Mutations in a nanobody designed against an actinomycete cysteine methyltransferase

The starting design is a 119-residue nanobody (VHH) modelled against a cysteine methyltransferase from Actinomycetes, with all three CDRs and part of its framework facing the target. The target sequence may represent one domain of the enzyme. All structures here are computed, and every verdict on binding comes from a prediction of the interface rather than a measurement.

Target sequence: MERVREPDEFAERVLDLVERIPPGMVMSYGDVAEYLGEGGPRQVGRVMSLWGGGVPWWRVIRADGSAPPGHEARARAHWREEGTALRGDRVDMRHARWPGP

Starting nanobody: QVQLVESGGGLVQAGGSLRLSCAASGSIGRILLMGWYRQAPGKQRELVATINSRGSIYYADSVKGRFTISRDNAKNTVYLQMNSLKPEDTAVYYCRHVMEEGDDGIPYWGQGTQVTVSS

In silico complex, binder last:
Amino acid sequence: MERVREPDEFAERVLDLVERIPPGMVMSYGDVAEYLGEGGPRQVGRVMSLWGGGVPWWRVIRADGSAPPGHEARARAHWREEGTALRGDRVDMRHARWPGP
Amino acid sequence: QVQLVESGGGLVQAGGSLRLSCAASGSIGRILLMGWYRQAPGKQRELVATINSRGSIYYADSVKGRFTISRDNAKNTVYLQMNSLKPEDTAVYYCRHVMEEGDDGIPYWGQGTQVTVSS
């Protein structure tokens, strides 16, 4: 049975920002935290782990351009569909990083 | 080697229209994404619109309902129809394609075309 838990204010801010990342662009977990001015990459990662399934989660990635562990193939399929700049199995952060709204 | 060349920019009065074109030439592989960015003086370059290989389209909120992106795959050309232009649309408009090269998705940029909207 899935435990139902409402996102708190920080989690909602994270999810709202992630929904605004354009297709073909990404933010790192640290980029999200820096834009919001709250938390850090670990806290953003926890939000994505708990509630990220309903947002374009493949657009939030590690700073080195890699997908969340265990989701590499699905993330790559999304990146290719959206024309995200890629270098091998990673997003090319120099060309795909979104600075925020 | 790939070259992107924009055309169709110019000076137009507010409320007017312009149509931008961007033709790709050279050793063109599979194009994953075609799109338009713009940069106003003193501002960061911003995404305006994209169209992917399956025809899925994205518009920035600031241009929705006024701009239309389209493409002609046979000519490797992307278009931006800009209607109801505002002074805030004044910028250099850049064409960008992302092309598949092996496992990579490589971005290519045009040199830009100036759009100036007078009030």
């Amino acid at each position: 049975m899935e435990r139902v838990r409402e996102p708190d204010e920080f989690a909602e801010r994270v999810l709202d920002l992630v929904e605004r990342i354009p297709p073909g662009m990404v933010m790192s977990y640290g980029d999200v935290a820096e834009y919001l001015g709250e938390g850090g990459p670990r806290q953003v990662g926890r939000v994505m782990s708990l509630w990220g399934g309903g947002v374009p989660w493949w657009r939030v990635i590690r700073a080195d351009g890699s997908a969340p562990p265990g989701h590499e193939a699905r993330a790559r399929a999304h990146w290719r569909e959206e024309g995200t700049a890629l270098r091998g199995d990673r997003v090319d952060m120099r060309h795909a990083r979104w600075p925020g709204p | 080697q790939v070259q992107l060349v924009e055309s169709g920019g110019g000076l137009v009065q507010a409320g007017g229209s312009l149509r931008l074109s961007c033709a790709a030439s050279g050793s063109i592989g599979r194009i994953l994404l075609m799109g338009w960015y713009r940069q106003a003086p003193g501002k960061q370059r911003e995404l305006v619109a994209t169209i992917n290989s399956r025809g899925s389209i994205y518009y920035a909120d600031s241009v929705k309902g006024r701009f239309t992106i389209s493409r002609d795959n046979a000519k490797n050309t992307v278009y931006l129809q800009m209607n109801s232009l505002k002074p805030e649309d004044t910028a250099v408009y850049y064409c960008r394609h992302v092309m598949e090269e092996g496992d990579d998705g490589i971005p290519y940029w045009g040199q830009g075309t100036q759009v100036t909207v007078s009030s």

Residues are numbered sequentially along each chain, without an antibody numbering scheme. The binder's CDR3 runs along the target loop from Gly83 to Gly88 and reaches target Arg76, Arg80 and His95. In CDR2, binder Asn52 and Arg54 meet target Glu81, while binder Tyr58 and framework Leu47 lie against the loop bearing target Pro22 and Pro23. In CDR1, binder Leu33 rests on target Gly83, and binder Arg30 sits near the like-charged target Arg80. Each variant is made from, and compared with, the working design, which is initially this sequence. All mutations are in the binder.

Variant 1. L32S, N52R, V98A and D103G are introduced together. Binder Leu32 grazes target Arg80 and Gly83, Asn52 hydrogen-bonds to the backbone of target Glu81, Val98 rests on target Gly83, and the Asp103 backbone bonds to target Arg76. Predicted affinity falls sharply, and the variant is dropped. No reliable binding position emerges. Trimming two hydrophobic side chains near target Gly83 may contribute, but the four effects cannot be separated.

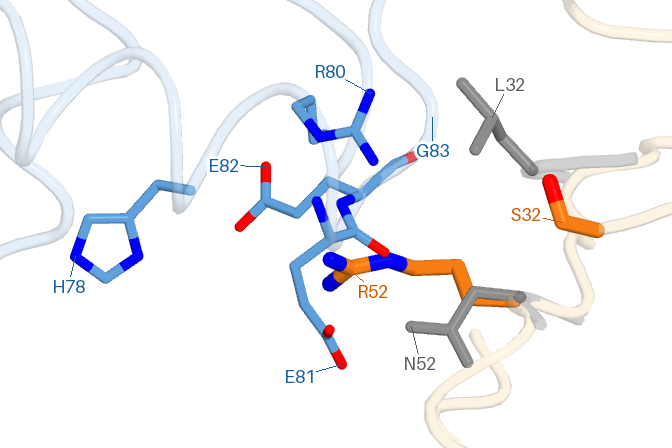
N52R and L32S, overlaid on the earlier design's pose near target Arg80, Glu81, Glu82 and Gly83, with old side chains in gray, new ones in orange and target residues in blue. These views use one predicted model apiece and draw its polar contacts as dashes; the text follows the consensus of the predictions, so the two can differ.

Variant 2. N52V replaces the CDR2 asparagine that hydrogen-bonds to the backbone of target Glu81. Predicted affinity rises, and this becomes the working design. Val52 lies against target Glu82, and binder Leu32 settles onto target Gly83. A compact nonpolar contact here is apparently worth more than the hydrogen bond, perhaps because valine costs less to strip of water.

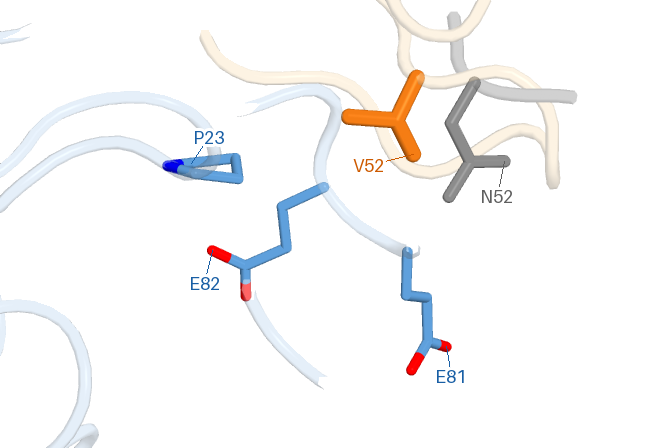
N52V beside target Pro23, Glu81 and Glu82.

Variant 3. The mutations are T50D, Y58N, V98T and D104H. Binder Thr50 brushes target Pro23, Tyr58 covers target Pro22 and Pro23, Val98 contacts target Gly83, and Asp104 hydrogen-bonds to the backbone of target Gly88. The result is a large fall in predicted affinity, so none is kept. The binder cannot be placed with confidence. Aromatic rings pair well with prolines, making the loss of Tyr58 a plausible, though unisolated, cause.

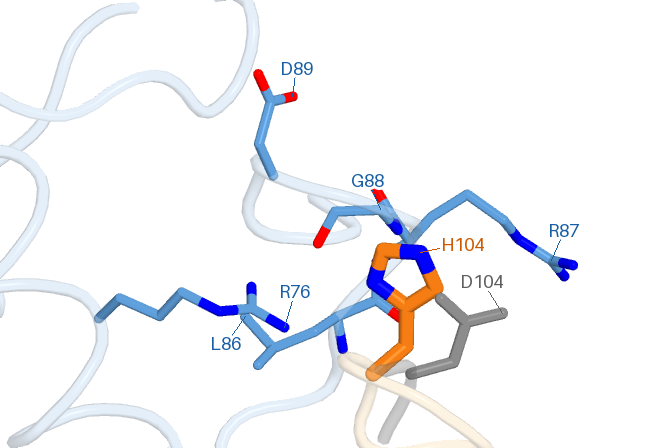
D104H, overlaid on the earlier design's pose near target Arg76, Leu86, Arg87 and Gly88.

Variant 4. E100W, G102E, D103W and I106M all alter CDR3. Binder Glu100 forms a salt bridge with target Arg80, and the Asp103 backbone bonds to target Arg76, while Gly102 and Ile106 only skim target Arg80 and Leu86, respectively. Predicted affinity falls steeply, and the working design stands. The model finds no convincing complex. Exchanging two acids for bulky tryptophans may suit this arginine-rich patch poorly, and losing Gly102 may restrict the loop.

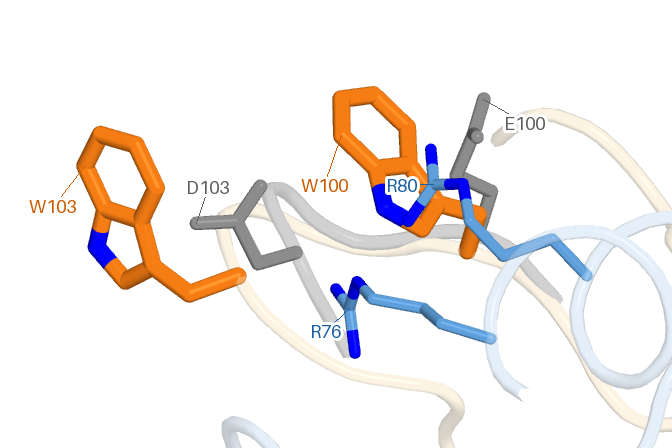
D103W and E100W, overlaid on the earlier design's pose near target Arg76 and Arg80.

Variant 5. P107I changes the CDR3 proline that sits against target Ala85 and His95. Predicted affinity falls far below that of the working design, which is retained. No dependable binding mode remains. Proline restrains the backbone as well as offering a nonpolar surface, and isoleucine can supply only the latter.

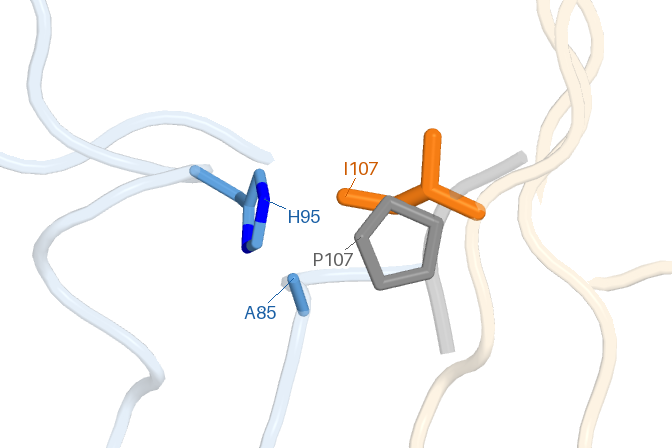
P107I beside target Ala85 and His95.

Variant 6. P107L puts leucine at the same site, again replacing the ring that meets target Ala85 and His95. The fall in predicted affinity is large, and Pro107 stays. This complex is also too uncertain to interpret. Since two differently branched hydrophobic residues fare alike, proline's compact shape or its hold on the loop probably matters more than hydrophobicity.

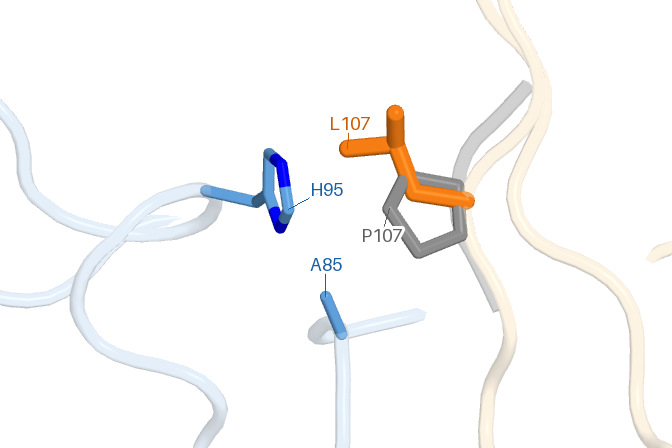
P107L beside target Ala85 and His95.

Variant 7. L32W, S53Y, G105V and I106Q span all three CDRs. Binder Leu32 contacts target Gly83, Gly105 makes a backbone-to-backbone hydrogen bond with target Leu86, and Ser53 and Ile106 lightly touch target Glu81 and Leu86, respectively. Predicted affinity falls markedly, and the set is discarded. Trp32 spreads over target Arg80, Glu81 and Gly83, Val105 keeps the backbone bond and leans on Leu86, Tyr53 remains marginal, and Gln106 makes no lasting contact. Binder Asp103 loses its bond to target Arg76, and Pro107 leaves target Ala85. The added bulk may shift CDR3, but no single mutation can be blamed.

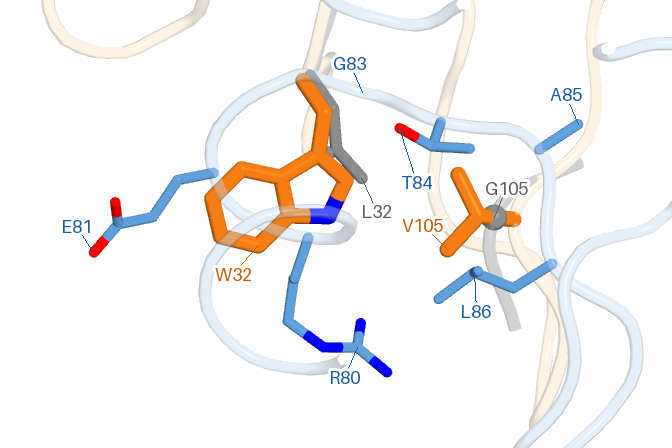
L32W and G105V near target Arg80, Glu81 and Gly83 through Leu86.

Variant 8. V52L lengthens the side chain lying against target Glu82. Predicted affinity falls by a wide margin, so valine is kept. The model no longer settles on a position for the binder. Leucine is similarly nonpolar but branches farther from the backbone, which suggests that shape matters here.

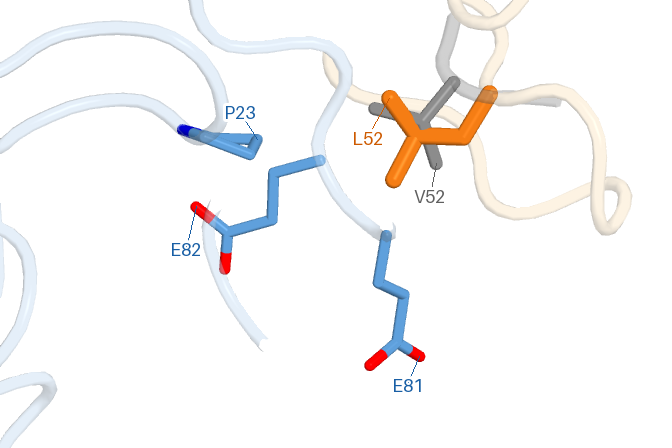
V52L beside target Pro23, Glu81 and Glu82.

Variant 9. L32I swaps the CDR1 leucine on target Gly83 for its isomer. A steep fall in predicted affinity follows, and Leu32 remains. There is no trustworthy complex to inspect, and the modest original contact does not explain so large an effect. Branching next to the backbone may disturb the conformation of CDR1.

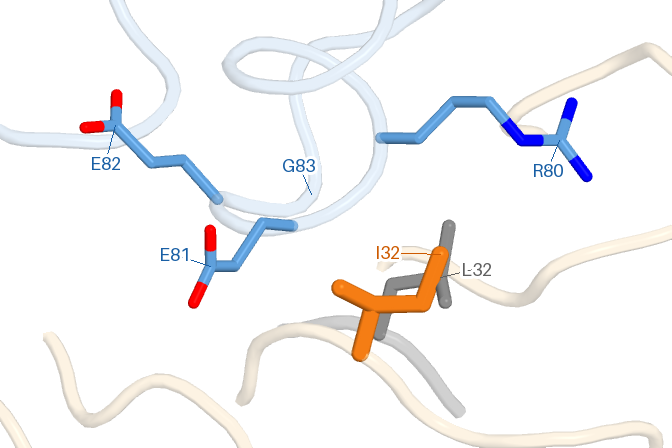
L32I beside target Arg80, Glu81, Glu82 and Gly83.

Variant 10. G105D adds a side chain where the binder has only a backbone hydrogen bond with target Leu86. Predicted affinity rises, and the mutation is carried forward. Asp105 preserves that bond, lies against target Ala85 and Leu86, and forms a salt bridge with target Arg80. Binder Glu100 also presses against Arg80, and the backbones of Gly102 and Asp104 bond to it. The new side chain seems to fill vacant space and gather CDR3 around this arginine.

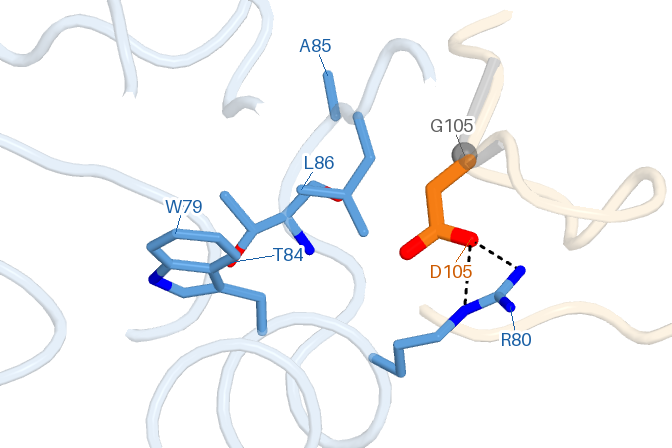
G105D among target Trp79, Arg80, Thr84, Ala85 and Leu86.

Variant 11. R96P replaces the arginine at the base of CDR3, which hydrogen-bonds to the backbone of target His95. Predicted affinity falls heavily, leaving the working design unchanged. No credible docking is obtained. Proline cannot offer arginine's hydrogen bond and, lacking a backbone NH, may also distort the strand leading into CDR3.

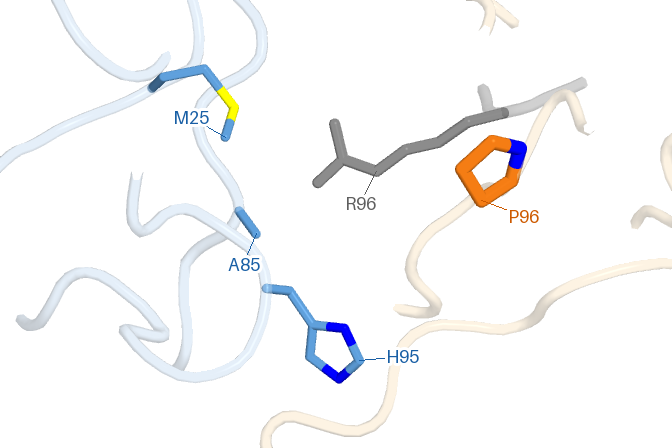
R96P, overlaid on the earlier design's pose near target Met25, Ala85 and His95.

Variant 12. L33N is paired with D105V. By now binder Leu33 only grazes target Pro23, Gly24, Glu82 and Gly83, while Asp105 bridges to target Arg80 and contacts Ala85 and Leu86. Predicted affinity rises, and both mutations enter the working design. Asn33 hydrogen-bonds to the backbone of target Glu82 and rests on Gly83. Val105 keeps the backbone bond with target Leu86 and lies along Gly83 through Leu86, and binder Leu32 reaches target Arg80. The salt bridge from position 105 is gone, as are the Asp103 salt bridge to target Arg76 and the Asp104 backbone bond to Arg80. A closer fit to the target loop probably outweighs these losses, although the credit belongs to the pair.

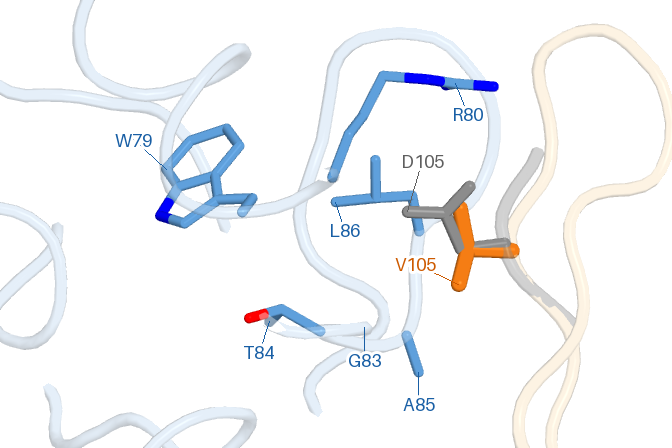
D105V among target Trp79, Arg80 and Gly83 through Leu86.

Variant 13. V105I and P107T change the valine lying along target Gly83 through Leu86 and the proline against target His95. Predicted affinity falls substantially, and neither is adopted. Ile105 retains valine's contacts and adds target Arg80, while Thr107 still meets His95. However, binder Glu100 no longer lies closely against Arg80, and Gly102 loses its backbone bond to it. Isoleucine may crowd the arginine, but variants 5 and 6 suggest that removing the proline could be enough.

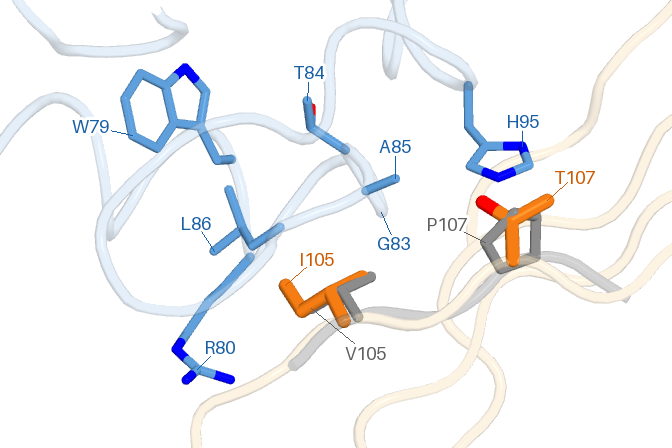
V105I and P107T near target Arg80, Gly83 through Leu86, and His95.

Variant 14. T50N, V98T, E101R and D103E are made together. Binder Thr50 brushes target Pro23, Val98 rests on target Gly83, Glu101 has no persistent partner, and Asp103 only skims target Arg76, Arg80, Leu86 and Gly88. With these changes predicted affinity rises, and all four are kept. Asn50 and Thr98 hydrogen-bond to the backbones of target Pro23 and Gly83, respectively. Glu103 forms a salt bridge with target Arg76, and its backbone bonds to Arg76 and Arg80. Arg101 remains unengaged, and binder Leu32 loses contact with Arg80. Small polar groups meeting exposed backbone, together with glutamate's longer reach, may account for the gain. V98T also appears in variant 3, showing how little a combined result says about one member.

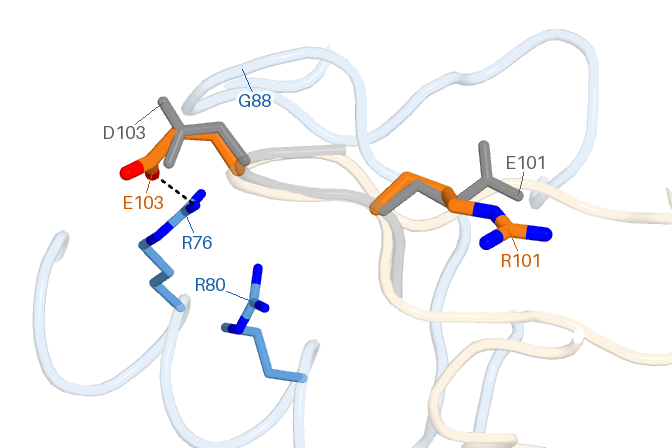
D103E and E101R near target Arg76, Arg80 and Gly88.

Variant 15. R54K exchanges the CDR2 arginine that lies against target Glu81 and forms a salt bridge with it. Predicted affinity is essentially unchanged, and the working design keeps Arg54. Lys54 reproduces both interactions, suggesting that either long, positive side chain can serve.

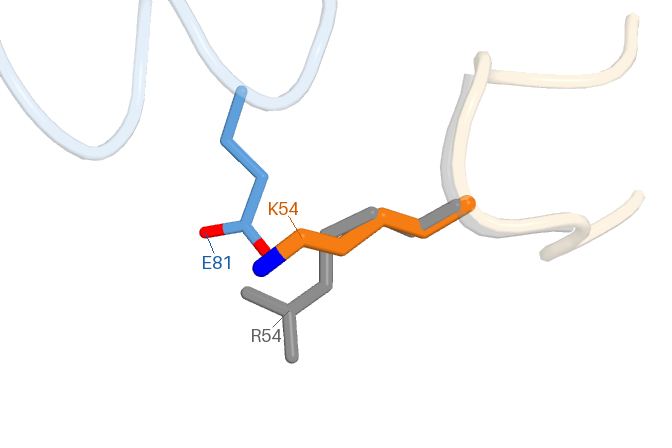
R54K beside target Glu81.

Variant 16. This variant combines L32H, R96N, T98H and E103Y. Binder Leu32 contacts target Gly83, Arg96 and Thr98 bond to the backbones of target His95 and Gly83, respectively, and Glu103 engages target Arg76 and Arg80. Predicted affinity falls a long way, and the mutations are set aside. His32 bonds to the backbone of target Arg80 and touches Arg80 and Gly83, His98 lies on Gly83 with the hydrogen bond intact, and Pro107 regains target Ala85. Asn96, however, has no stable partner, and Tyr103 retains only the backbone bond to Arg80. Losing the links to target His95 and Arg76 plausibly outweighs the additions.

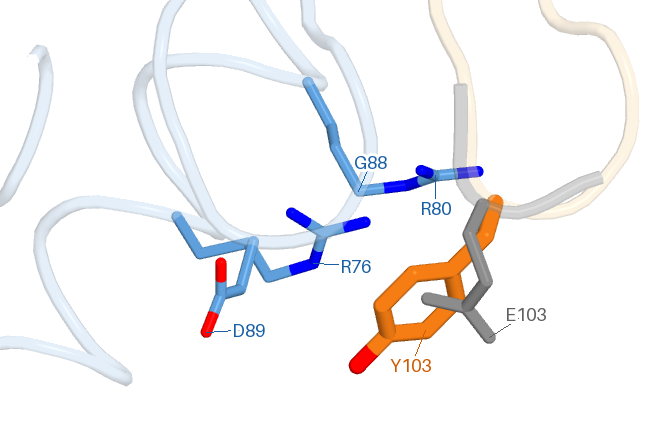
E103Y near target Arg76, Arg80, Gly88 and Asp89.

Variant 17. V105G removes the side chain lying along target Gly83 through Leu86 and restores the starting residue. Predicted affinity falls sharply, so Val105 stays. The backbone bond with target Leu86 survives, but the side-chain contacts vanish and binder Glu100 loosens against target Arg80. New contacts from Thr98 to target Gly83 and from Pro107 to target Ala85 do not compensate. Together with variant 10, this indicates that the site favors a small side chain over none.

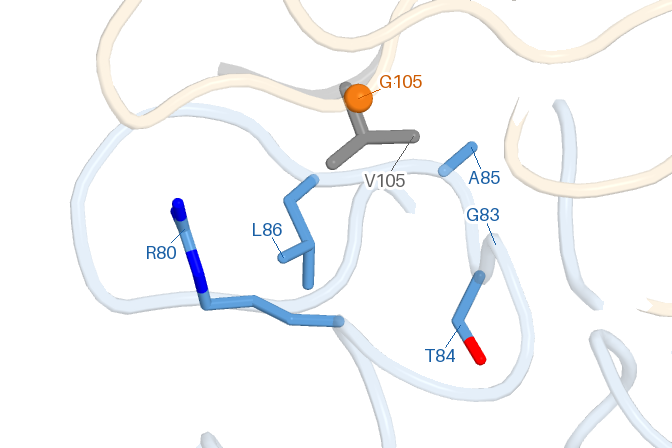
V105G beside target Arg80 and Gly83 through Leu86.

Variant 18. V52Y places an aromatic residue where valine now contacts target Pro23 and Glu82. Predicted affinity falls, and the mutation is not kept. Tyr52 holds both contacts and bonds to the backbone of Pro23, but binder Asn50 loses its own bond there, and Arg96 loses its bond to target His95. Asn33 trades close contact with target Gly83 for a hydrogen bond to its backbone, while Thr98 and Pro107 gain contact with target Gly83 and Ala85, respectively. The ring appears to unsettle its neighbors. Leucine fares worse in an earlier background, so size alone is unlikely to explain the preference for valine.

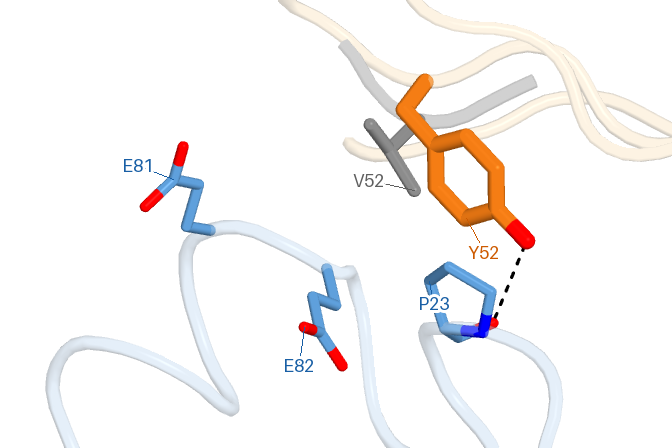
V52Y beside target Pro23, Glu81 and Glu82.

The best design overall is variant 14, which carries L33N, T50N, N52V, V98T, E101R, D103E and G105V relative to the start. Its predicted affinity is far higher than that of the starting design, and its interface is modelled with confidence. That interface also includes a salt bridge from framework Asp61 to target Arg20.

Final nanobody: QVQLVESGGGLVQAGGSLRLSCAASGSIGRILNMGWYRQAPGKQRELVANIVSRGSIYYADSVKGRFTISRDNAKNTVYLQMNSLKPEDTAVYYCRHTMERGEDVIPYWGQGTQVTVSS

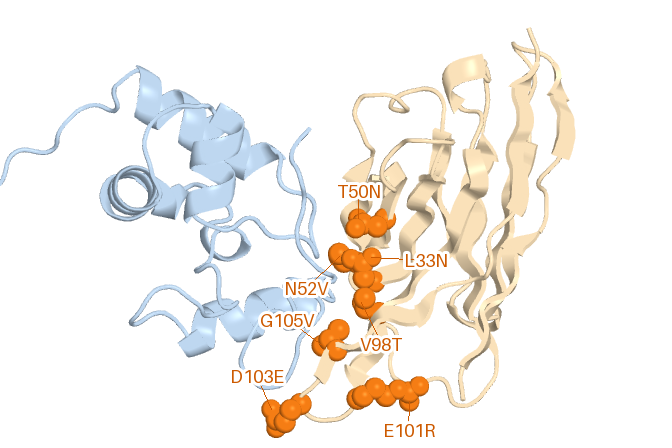
The whole final complex, with the target in pale blue, the binder in pale orange and the side chains that differ from the start as orange spheres.

The predictions favor a binder that follows the target's exposed backbone closely. Single mutations give the clearest support for Leu32 on target Gly83, a compact Val52 against target Pro23 and Glu82, and Pro107 by target His95. Position 105 benefits from a small side chain alongside its backbone bond to target Leu86, with valine in the best design. Arg96 bonds to the backbone of target His95, and position 54 accepts arginine or lysine opposite target Glu81.

Combined mutations lend less direct support to small polar residues, Asn33, Asn50 and Thr98, facing the backbones of target Glu82, Pro23 and Gly83, and to acids at binder positions 100 and 103 facing target Arg80 and Arg76. Binder Tyr58 and Leu47 cover the target's proline-bearing loop, and Asp104 bonds to target Gly88, though none is tested alone. The predictions disfavor isoleucine at 32, leucine or tyrosine at 52, proline at 96, glycine at 105 and replacement of Pro107. They also caution against bulky substitutions that add contacts of their own while neighboring residues lose their hold on target Arg76, Arg80 or His95.